Student: The target is an Hsp20/alpha crystallin family protein from Euryarchaeota: MIRRYYIITRDANHSFKENYWHINYCSCNNVEPLTEFNETKESLIATLDMPCVEKEKIEVTSEEKFIRVFAPTTKGFCFKRDINLPFSTYPEKVHATFKKGILVIEIPKKIKHFKVEIK

The starting binder is an antibody Fv: VH: QVQLVQSGAEVKKPGASVKVSCKASGYTFTNYNINWMRQAPGQGLEWMGWIRTFYGSPTYADKFQGRVTFTLDTSISTAYMELSRLRSDDTAVYYCARDALFGLYAFPYWGQGTLVTVSS VL: DVVMTQSPLSLPVTLGQPASISCRSSQSLVFFGNRYVLHWYLQKPGQSPQLLIYLHSNRYSGVPDRFSGSGSGTDFTLKISRVEAEDVGVYYCMQALQYPDTFGQGTKLEIK

Computed backbone of the complex, before any changes:
């Protein structure tokens, strides 16, 4: 099956450009989704706009300082975002929710402090 | 400063179509999405759907599916809403609004509204 | 569709007094943790709506601190600690968690 696909580009003066290539079925080009980061005292929150994605096909993997998001689209390309964390997280406590084509990932910070005793 | 300027008021007969424009300025058009709402005279607000400007992909409320079309001309930072097969109960002020991604579909900026009157 | 129910629908208030507007949803609006996808707008007479509160409790930029939002689950409240003349208009809550986005019926605030 021959499949048309397009590449979505994002920059300060975005122009949506539709490019047609002859590709073999199942081939995916990676596109970085529109992403916004917001930091709280306790967490980093990553919000990714990923239209045309089925929730059950989203892959979010976490390591202590790294998060990978991967999702194939129904349009013949894949979203991929690699996040290098400026802090350590607890990978098992990273949580993600997907609604209306928006993936939100809450990435908890390891907070380490010591009570200093006055002698 | 962010601004959304809509096209002027329209009077239409039942069965016709209307196309409302929404010209954006003061920000990068493709970084934020455009939502469409309407408000019948003396009534509340109704969401009609939205278009993702970065991807060019519309989503329609089920009530309007098959009658409404959202389009873009990114070269002039303009969104369009076309509503077909108009009925008298389509008489309303139509609004475009820009969302905020971090706000999860909150609408911080609205156009001035476009009155569409459908009468015989 | 998620039904949004506001009360009261008409709210006459004496200038300088507090005001409170309730918004109830037919389904939970929790998105993630303690985040509820519920927003509040004010439509002043003859104007387009303006955003007041997003994600149930966050004041939008430039909104006076006399406005506050609270709630959880399905029950949400907008409070104005001291009503001013410029606060006159119709207040709407909106959920944006589930398609279609839906608004409450509106609460008309007037100075009596």
């Amino acid at each position: 099956m021959i499949r048309r696909y397009y590449i979505i580009t994002r920059d300060a003066n975005h122009s949506f450009k539709e490019n047609y290539w002859h590709i073999n079925y199942c081939s995916c080009n990676n596109v970085e989704p529109l992403t916004e980061f917001n930091e709280t005292k306790e967490s980093l929150i990553a919000t990714l706009d990923m239209p045309c994605v089925e929730k059950e096909k989203i892959e979010v993997t976490s390591e202590e300082k790294f998060i990978r998001v991967f999702a194939p689209t129904t349009k013949g390309f894949c979203f991929k975002r690699d996040i290098n964390l400026p802090f350590s997280t607890y990978p098992e406590k990273v949580h993600a929710t997907f609604k209306k084509g928006i993936l939100v990932i809450e990435i908890p910070k390891k907070i380490k402090h010591f009570k200093v005793e006055i002698k | 400063q962010v601004q959304l300027v809509q096209s002027g008021a329209e009077v239409k007969k039942p069965g016709a179509s209307v196309k409302v424009s929404c010209k954006a300025s003061g920000y990068t058009f493709t970084n934020y999405n455009i939502n469409w709402m309407r408000q019948a005279p003396g009534q509340g607000l109704e969401w009609m759907g939205w278009i993702r400007t970065f991807y060019g992909s519309p989503t329609y409320a089920d009530k309007f599916q098959g009658r409404v079309t959202f389009t873009l001309d990114t070269s002039i930072s303009t969104a369009y809403m076309e509503l077909s097969r108009l009925r008298s109960d389509d008489t309303a002020v139509y609004y475009c609004a820009r969302d905020a991604l971090f706000g999860l579909y909150a609408f911080p900026y609205w156009g001035q509204g476009t009155l569409v009157t459908v009468s015989s | 569709d998620v039904v949004m129910t506001q009360s009261p629908l008409s709210l006459p208030v004496t200038l300088g007094q507090p005001a409170s507007i309730s918004c109830r949803s037919s389904q939970s609006l929790v998105f993630f943790g303690n985040r509820y996808v519920l927003h509040w707008y004010l439509q002043k007479p003859g104007q387009s709506p303006q955003l007041l509160i997003y994600l149930h409790s966050n004041r939008y930029s430039g909104v006076p601190d006399r406005f506050s939002g609270s709630g959880s689950g399905t029950d949400f409240t907008l409070k104005i600690s001291r009503v001013e003349a410029e606060d006159v208009g119709v207040y709407y809550c909106m959920q944006a968690l589930q398609y279609p986005d839906t608004f409450g019926q509106g609460t008309k605030l007037e100075i009596k």

Where do they meet?

Tutor: All structures and outcomes here are a model's predictions, plausible but untested by experiment. Numbering is sequential along each chain; binder residues are marked heavy or light, and the rest are the target's. The heavy loops cover an acidic and nonpolar patch around L34, E36, D49 and P51, with heavy R52 forming a salt bridge to D49. Light CDR1 lies on the strands bearing T97, V104 and E106, while light CDR3 meets the loop residue K100.

Student: What does heavy T28N do in the first round?

Tutor: It ranks about the same, so the starting design remains the parent, the design we build on. Neither side chain at this CDR1 position makes a lasting contact with the target.

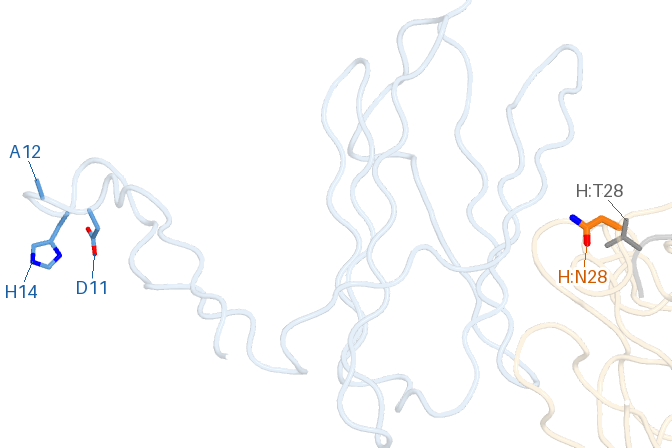
Heavy T28N is shown with the old side chain gray, the new one orange, and target D11, A12 and H14 blue. The close-ups each come from a single predicted structure, whose polar contacts are dashed; only those that persist from model to model count as bonds in the text.

Student: And light F31L?

Tutor: Predicted affinity is higher, and this becomes the parent. Leucine keeps the packing on T97 and V104, gives up K99, and gains a backbone hydrogen bond to T97. Light R35 also forms a salt bridge with E106. The smaller side chain may let the loop settle closer to the strands.

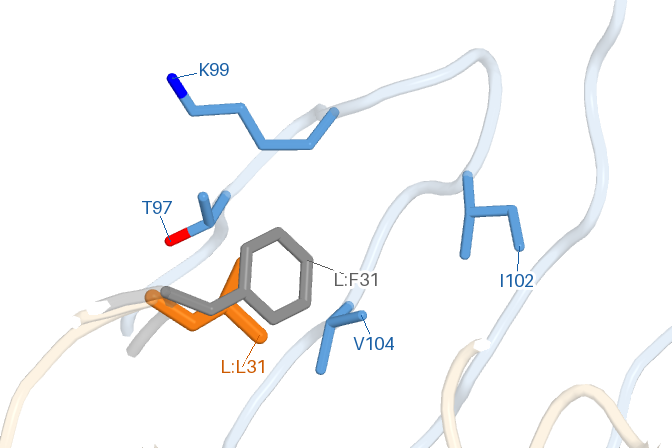
Light F31L is shown with target T97, K99, I102 and V104.

Student: What about heavy Y32R/S57P with light Y99N?

Tutor: That ranks worse and is dropped. Heavy R32 turns a glancing contact with E36 into a salt bridge, light N99 replaces packing on K100 with a hydrogen bond, and heavy position 57 stays out of contact. Although heavy F54 and Y55 find new neighbors, heavy R52 and Y55 stop packing on D49, and the tyrosine loses its bond to that backbone. Those losses may outweigh the gains.

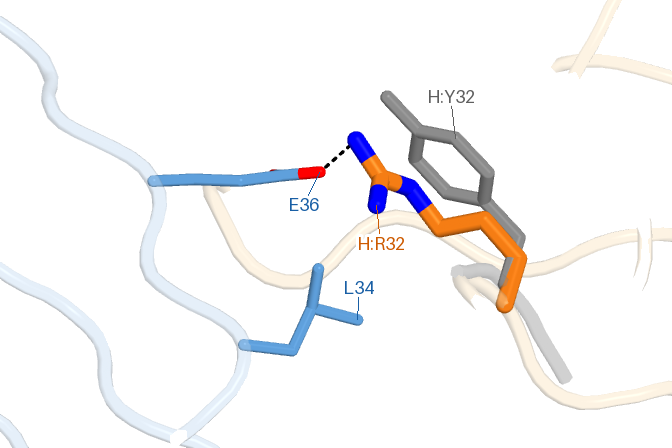
Heavy Y32R is shown with target L34 and E36, the old binder overlaid on the new pose.

Student: How does heavy N33D with light F32R fare?

Tutor: It ranks far worse, with no reliable placement on the target. In the parent, heavy N33 grazes D49, so aspartate could be repelled there. Light F32 rests on H95, T97, V104 and E106, a surface arginine may cover poorly. Either mutation could be responsible.

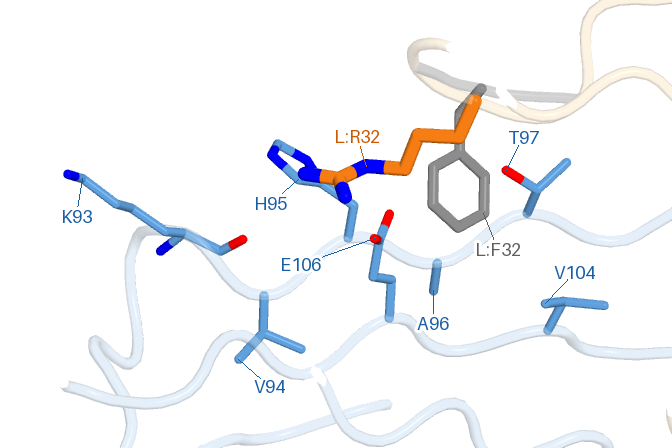
Light F32R is overlaid on the earlier pose, with target H95, T97, V104 and E106.

Student: And heavy W50R/R52K?

Tutor: Predicted affinity is much lower, and the binding geometry is uncertain. Heavy W50 lightly touches K100, so arginine would bring like charges together. Heavy R52 links D49 to the K100 backbone while lying against P51, a job lysine may struggle to do without arginine's broad, branched tip.

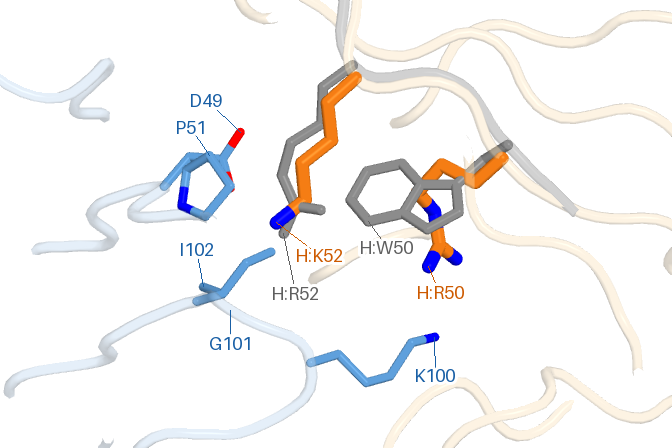
Heavy W50R/R52K is overlaid on the earlier pose, with target D49, P51 and K100.

Student: What comes of heavy F54Y/G56L with light F32L?

Tutor: The combination is computed to be favorable and becomes the parent. Heavy Y54 rests against L34, where the previous parent's phenylalanine has no stable contact. Heavy position 56 stays off the target, and light L32 keeps all the phenylalanine's partners. The L34 packing is a plausible contributor, but no mutation is isolated.

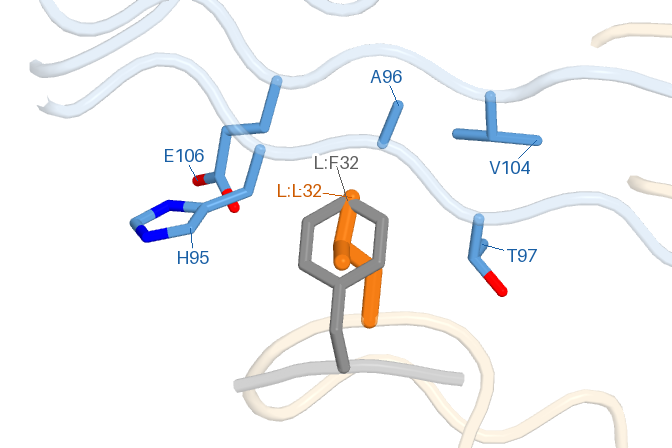
Light F32L is shown with target H95, T97, V104 and E106.

Student: How about light L32D/Y99N/D101N?

Tutor: It ranks worse, so the parent stays. Light D32 only brushes T97, giving up leucine's broad packing. Both asparagines hydrogen-bond to K100, but at the expense of aromatic packing and a salt bridge. The pose shifts, and heavy R52 loses the K100 backbone. Small polar groups seem poor substitutes here, at least together.

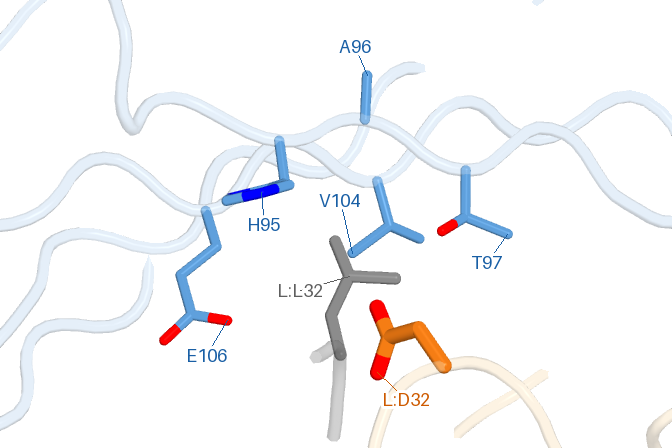
Light L32D is shown with target H95, T97, V104 and E106.

Student: And heavy Y105D with light R35N/A96Y?

Tutor: This is computed to be strongly unfavorable, and no dependable pose emerges. The mutations remove the heavy Y105 ring from I102 and the light R35 side chain from I45 and E106. They also add bulk where the light A96 backbone bonds to K100. Which matters most is unclear.

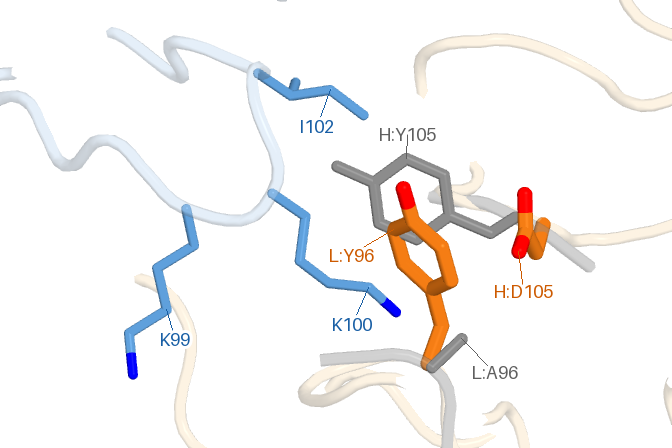
Light A96Y and heavy Y105D are shown with target K99, K100 and I102.

Student: What does heavy R52Y do?

Tutor: It ranks far worse, leaving the binder's position unresolved. This single mutation points directly to heavy R52. Tyrosine cannot form the salt bridge with D49 and probably cannot reproduce the link to the K100 backbone.

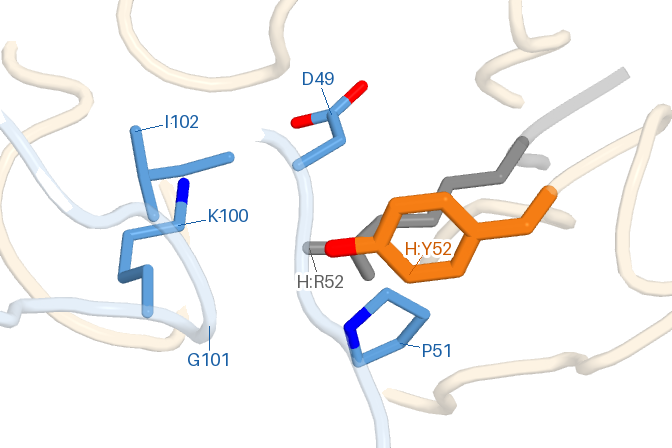
Heavy R52Y is shown with target D49, P51 and K100.

Student: And heavy R52Y/Y55Q with light A96E?

Tutor: Predicted affinity is far lower, again without a trustworthy pose. Losing heavy R52 could be enough, so we learn little about the others. Glutamine removes the heavy Y55 ring from D49, P51 and F79, and an acid placed near K100 brings no rescue.

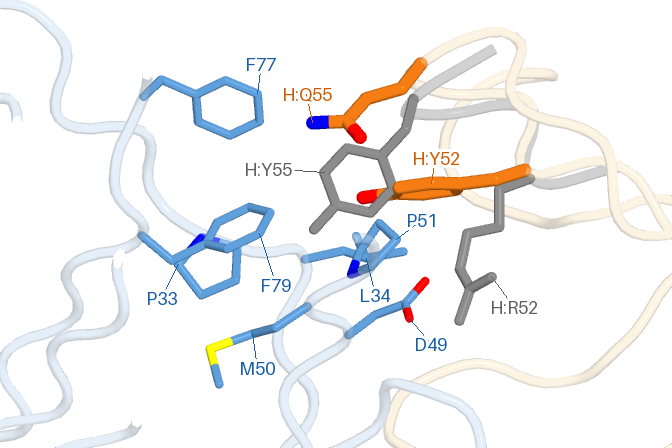
Heavy R52Y/Y55Q is overlaid on the earlier pose, with target L34, D49, P51 and F79.

Student: What about light A96Q?

Tutor: The ranking is essentially unchanged, and the parent keeps alanine. The hydrogen bond to K100 comes from the binder's backbone, so glutamine can retain it. The pose shifts, with heavy L104 replacing heavy Y105 against I102.

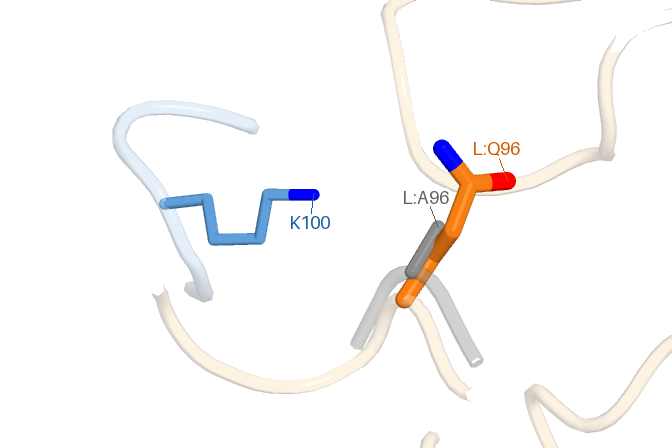
Light A96Q is shown with target K100.

Student: How does the round with heavy L101F/F102G go?

Tutor: It ranks better, and both CDR3 mutations carry forward. Heavy F101 keeps leucine's contacts with L34, E36, T47, D49 and I102 and adds T35. Heavy position 102 leaves E36, its backbone now bonding to K100, while heavy L104 gains I102. Glycine may give the loop the freedom to seat the new ring, though the two effects cannot be separated.

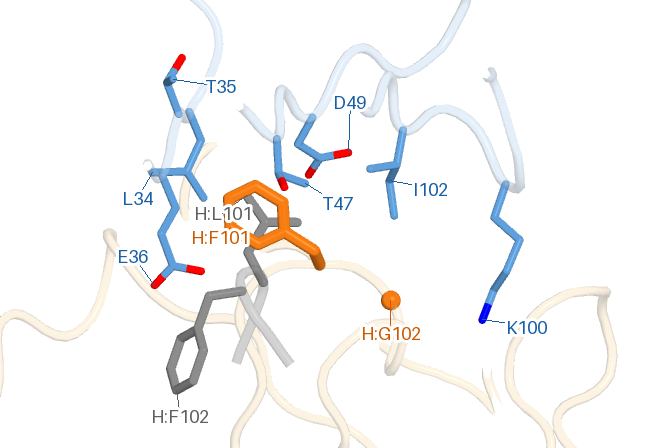
Heavy L101F/F102G is shown with target T35, E36, T47, D49, K100 and I102.

Student: And heavy S57I with light G33P/R35Y?

Tutor: Predicted affinity is higher, giving a new parent. Heavy I57 reaches P51, a nonpolar contact that serine lacks. Light P33 skims H95 and E106, where glycine has no lasting contact. Light Y35 gives up arginine's I45 packing and E106 salt bridge, only grazing those residues and T40. The added packing, or a loop stiffened by proline, may more than compensate.

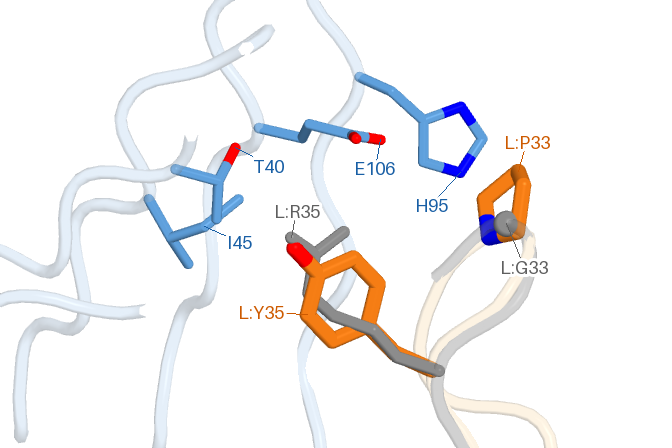
Light G33P/R35Y is shown with target T40, I45, H95 and E106, the old binder overlaid on the new pose.

Student: What happens with heavy R52K/F101L?

Tutor: It ranks much worse and is discarded. Heavy K52 keeps the D49 salt bridge and its packing but misses the K100 backbone. Heavy L101 gains L34 and loses I102, and heavy G102 also lets go of K100. Positive charge alone appears insufficient at heavy position 52, although the lost ring may share the blame.

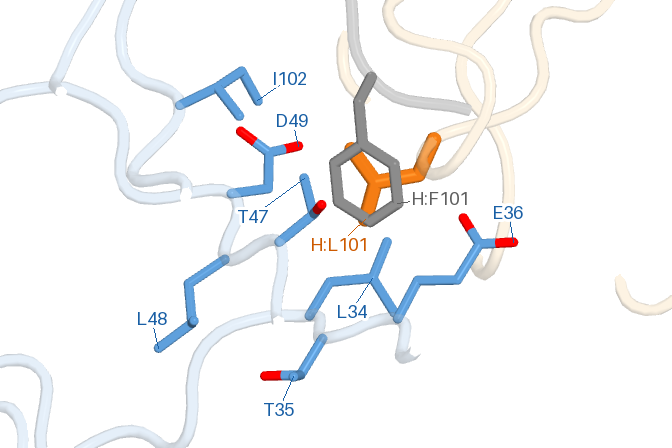
Heavy F101L is shown with target L34, T35, E36, T47, D49 and I102.

Student: And heavy W50R alone?

Tutor: It is computed to be unfavorable, so tryptophan stays. In this parent it merely brushes I102, whereas arginine puts a positive charge close to K100. Repulsion is the likely cost, and light L32 also loses its packing on E106.

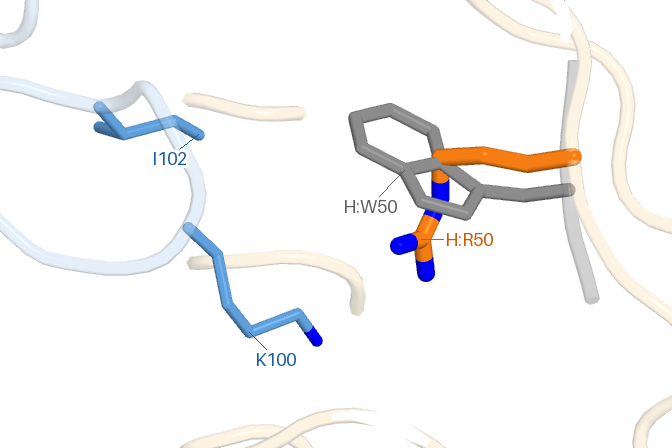
Heavy W50R is shown with target K100 and I102.

Student: What about light Y54L?

Tutor: Predicted affinity hardly changes, and the parent is kept. This framework tyrosine has only faint contact with I2 and R4, so leucine probably sacrifices little by losing it.

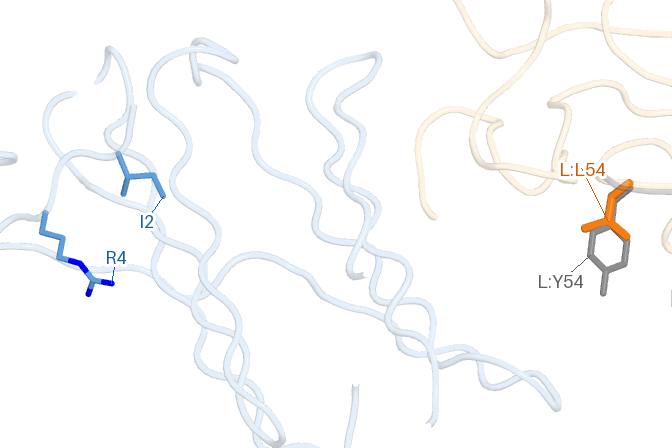
Light Y54L is shown with target I2 and R4.

Student: Which design is best overall?

Tutor: The one carrying heavy F54Y/G56L/S57I/L101F/F102G and light F31L/F32L/G33P/R35Y. It ranks far better than the start, with a confidently predicted interface. Its sequence is: VH: QVQLVQSGAEVKKPGASVKVSCKASGYTFTNYNINWMRQAPGQGLEWMGWIRTYYLIPTYADKFQGRVTFTLDTSISTAYMELSRLRSDDTAVYYCARDAFGGLYAFPYWGQGTLVTVSS VL: DVVMTQSPLSLPVTLGQPASISCRSSQSLVLLPNYYVLHWYLQKPGQSPQLLIYLHSNRYSGVPDRFSGSGSGTDFTLKISRVEAEDVGVYYCMQALQYPDTFGQGTKLEIK

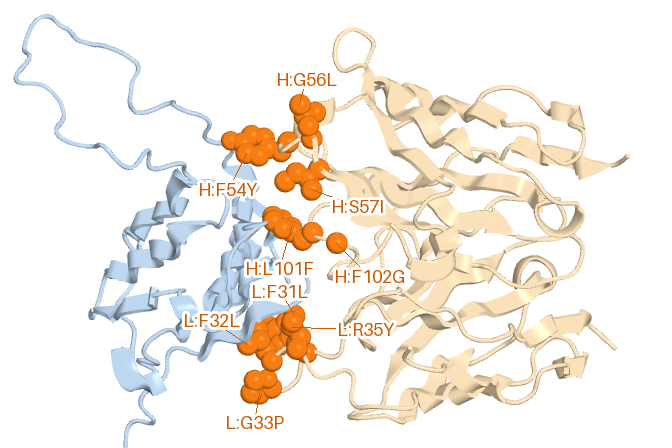
The final complex is shown with the target pale blue, the binder pale orange, and side chains that differ from the start as orange spheres.

Student: So what does this target want from a binder?

Tutor: The predictions favor arginine at heavy position 52, joining D49 to the K100 backbone. They also favor surrounding K100 with an acid at light D101, a ring at light Y99, and backbone hydrogen bonds from light A96 and heavy G102.

Around that polar core, they favor aromatic and nonpolar packing: heavy Y54 on L34, heavy Y55 and I57 on P51, heavy F101 across T35, E36, T47 and I102, and light L31 and L32 on T97 and V104. Of the retained mutations, only light F31L shows its benefit alone; the rest are supported as groups.

The predictions argue against replacing heavy R52 or putting a positive charge beside K100 at heavy position 50. More tentatively, they discourage swapping packed side chains for charged or small polar ones, particularly at light position 32, and they suggest that a new salt bridge need not repay a disturbed fit around D49.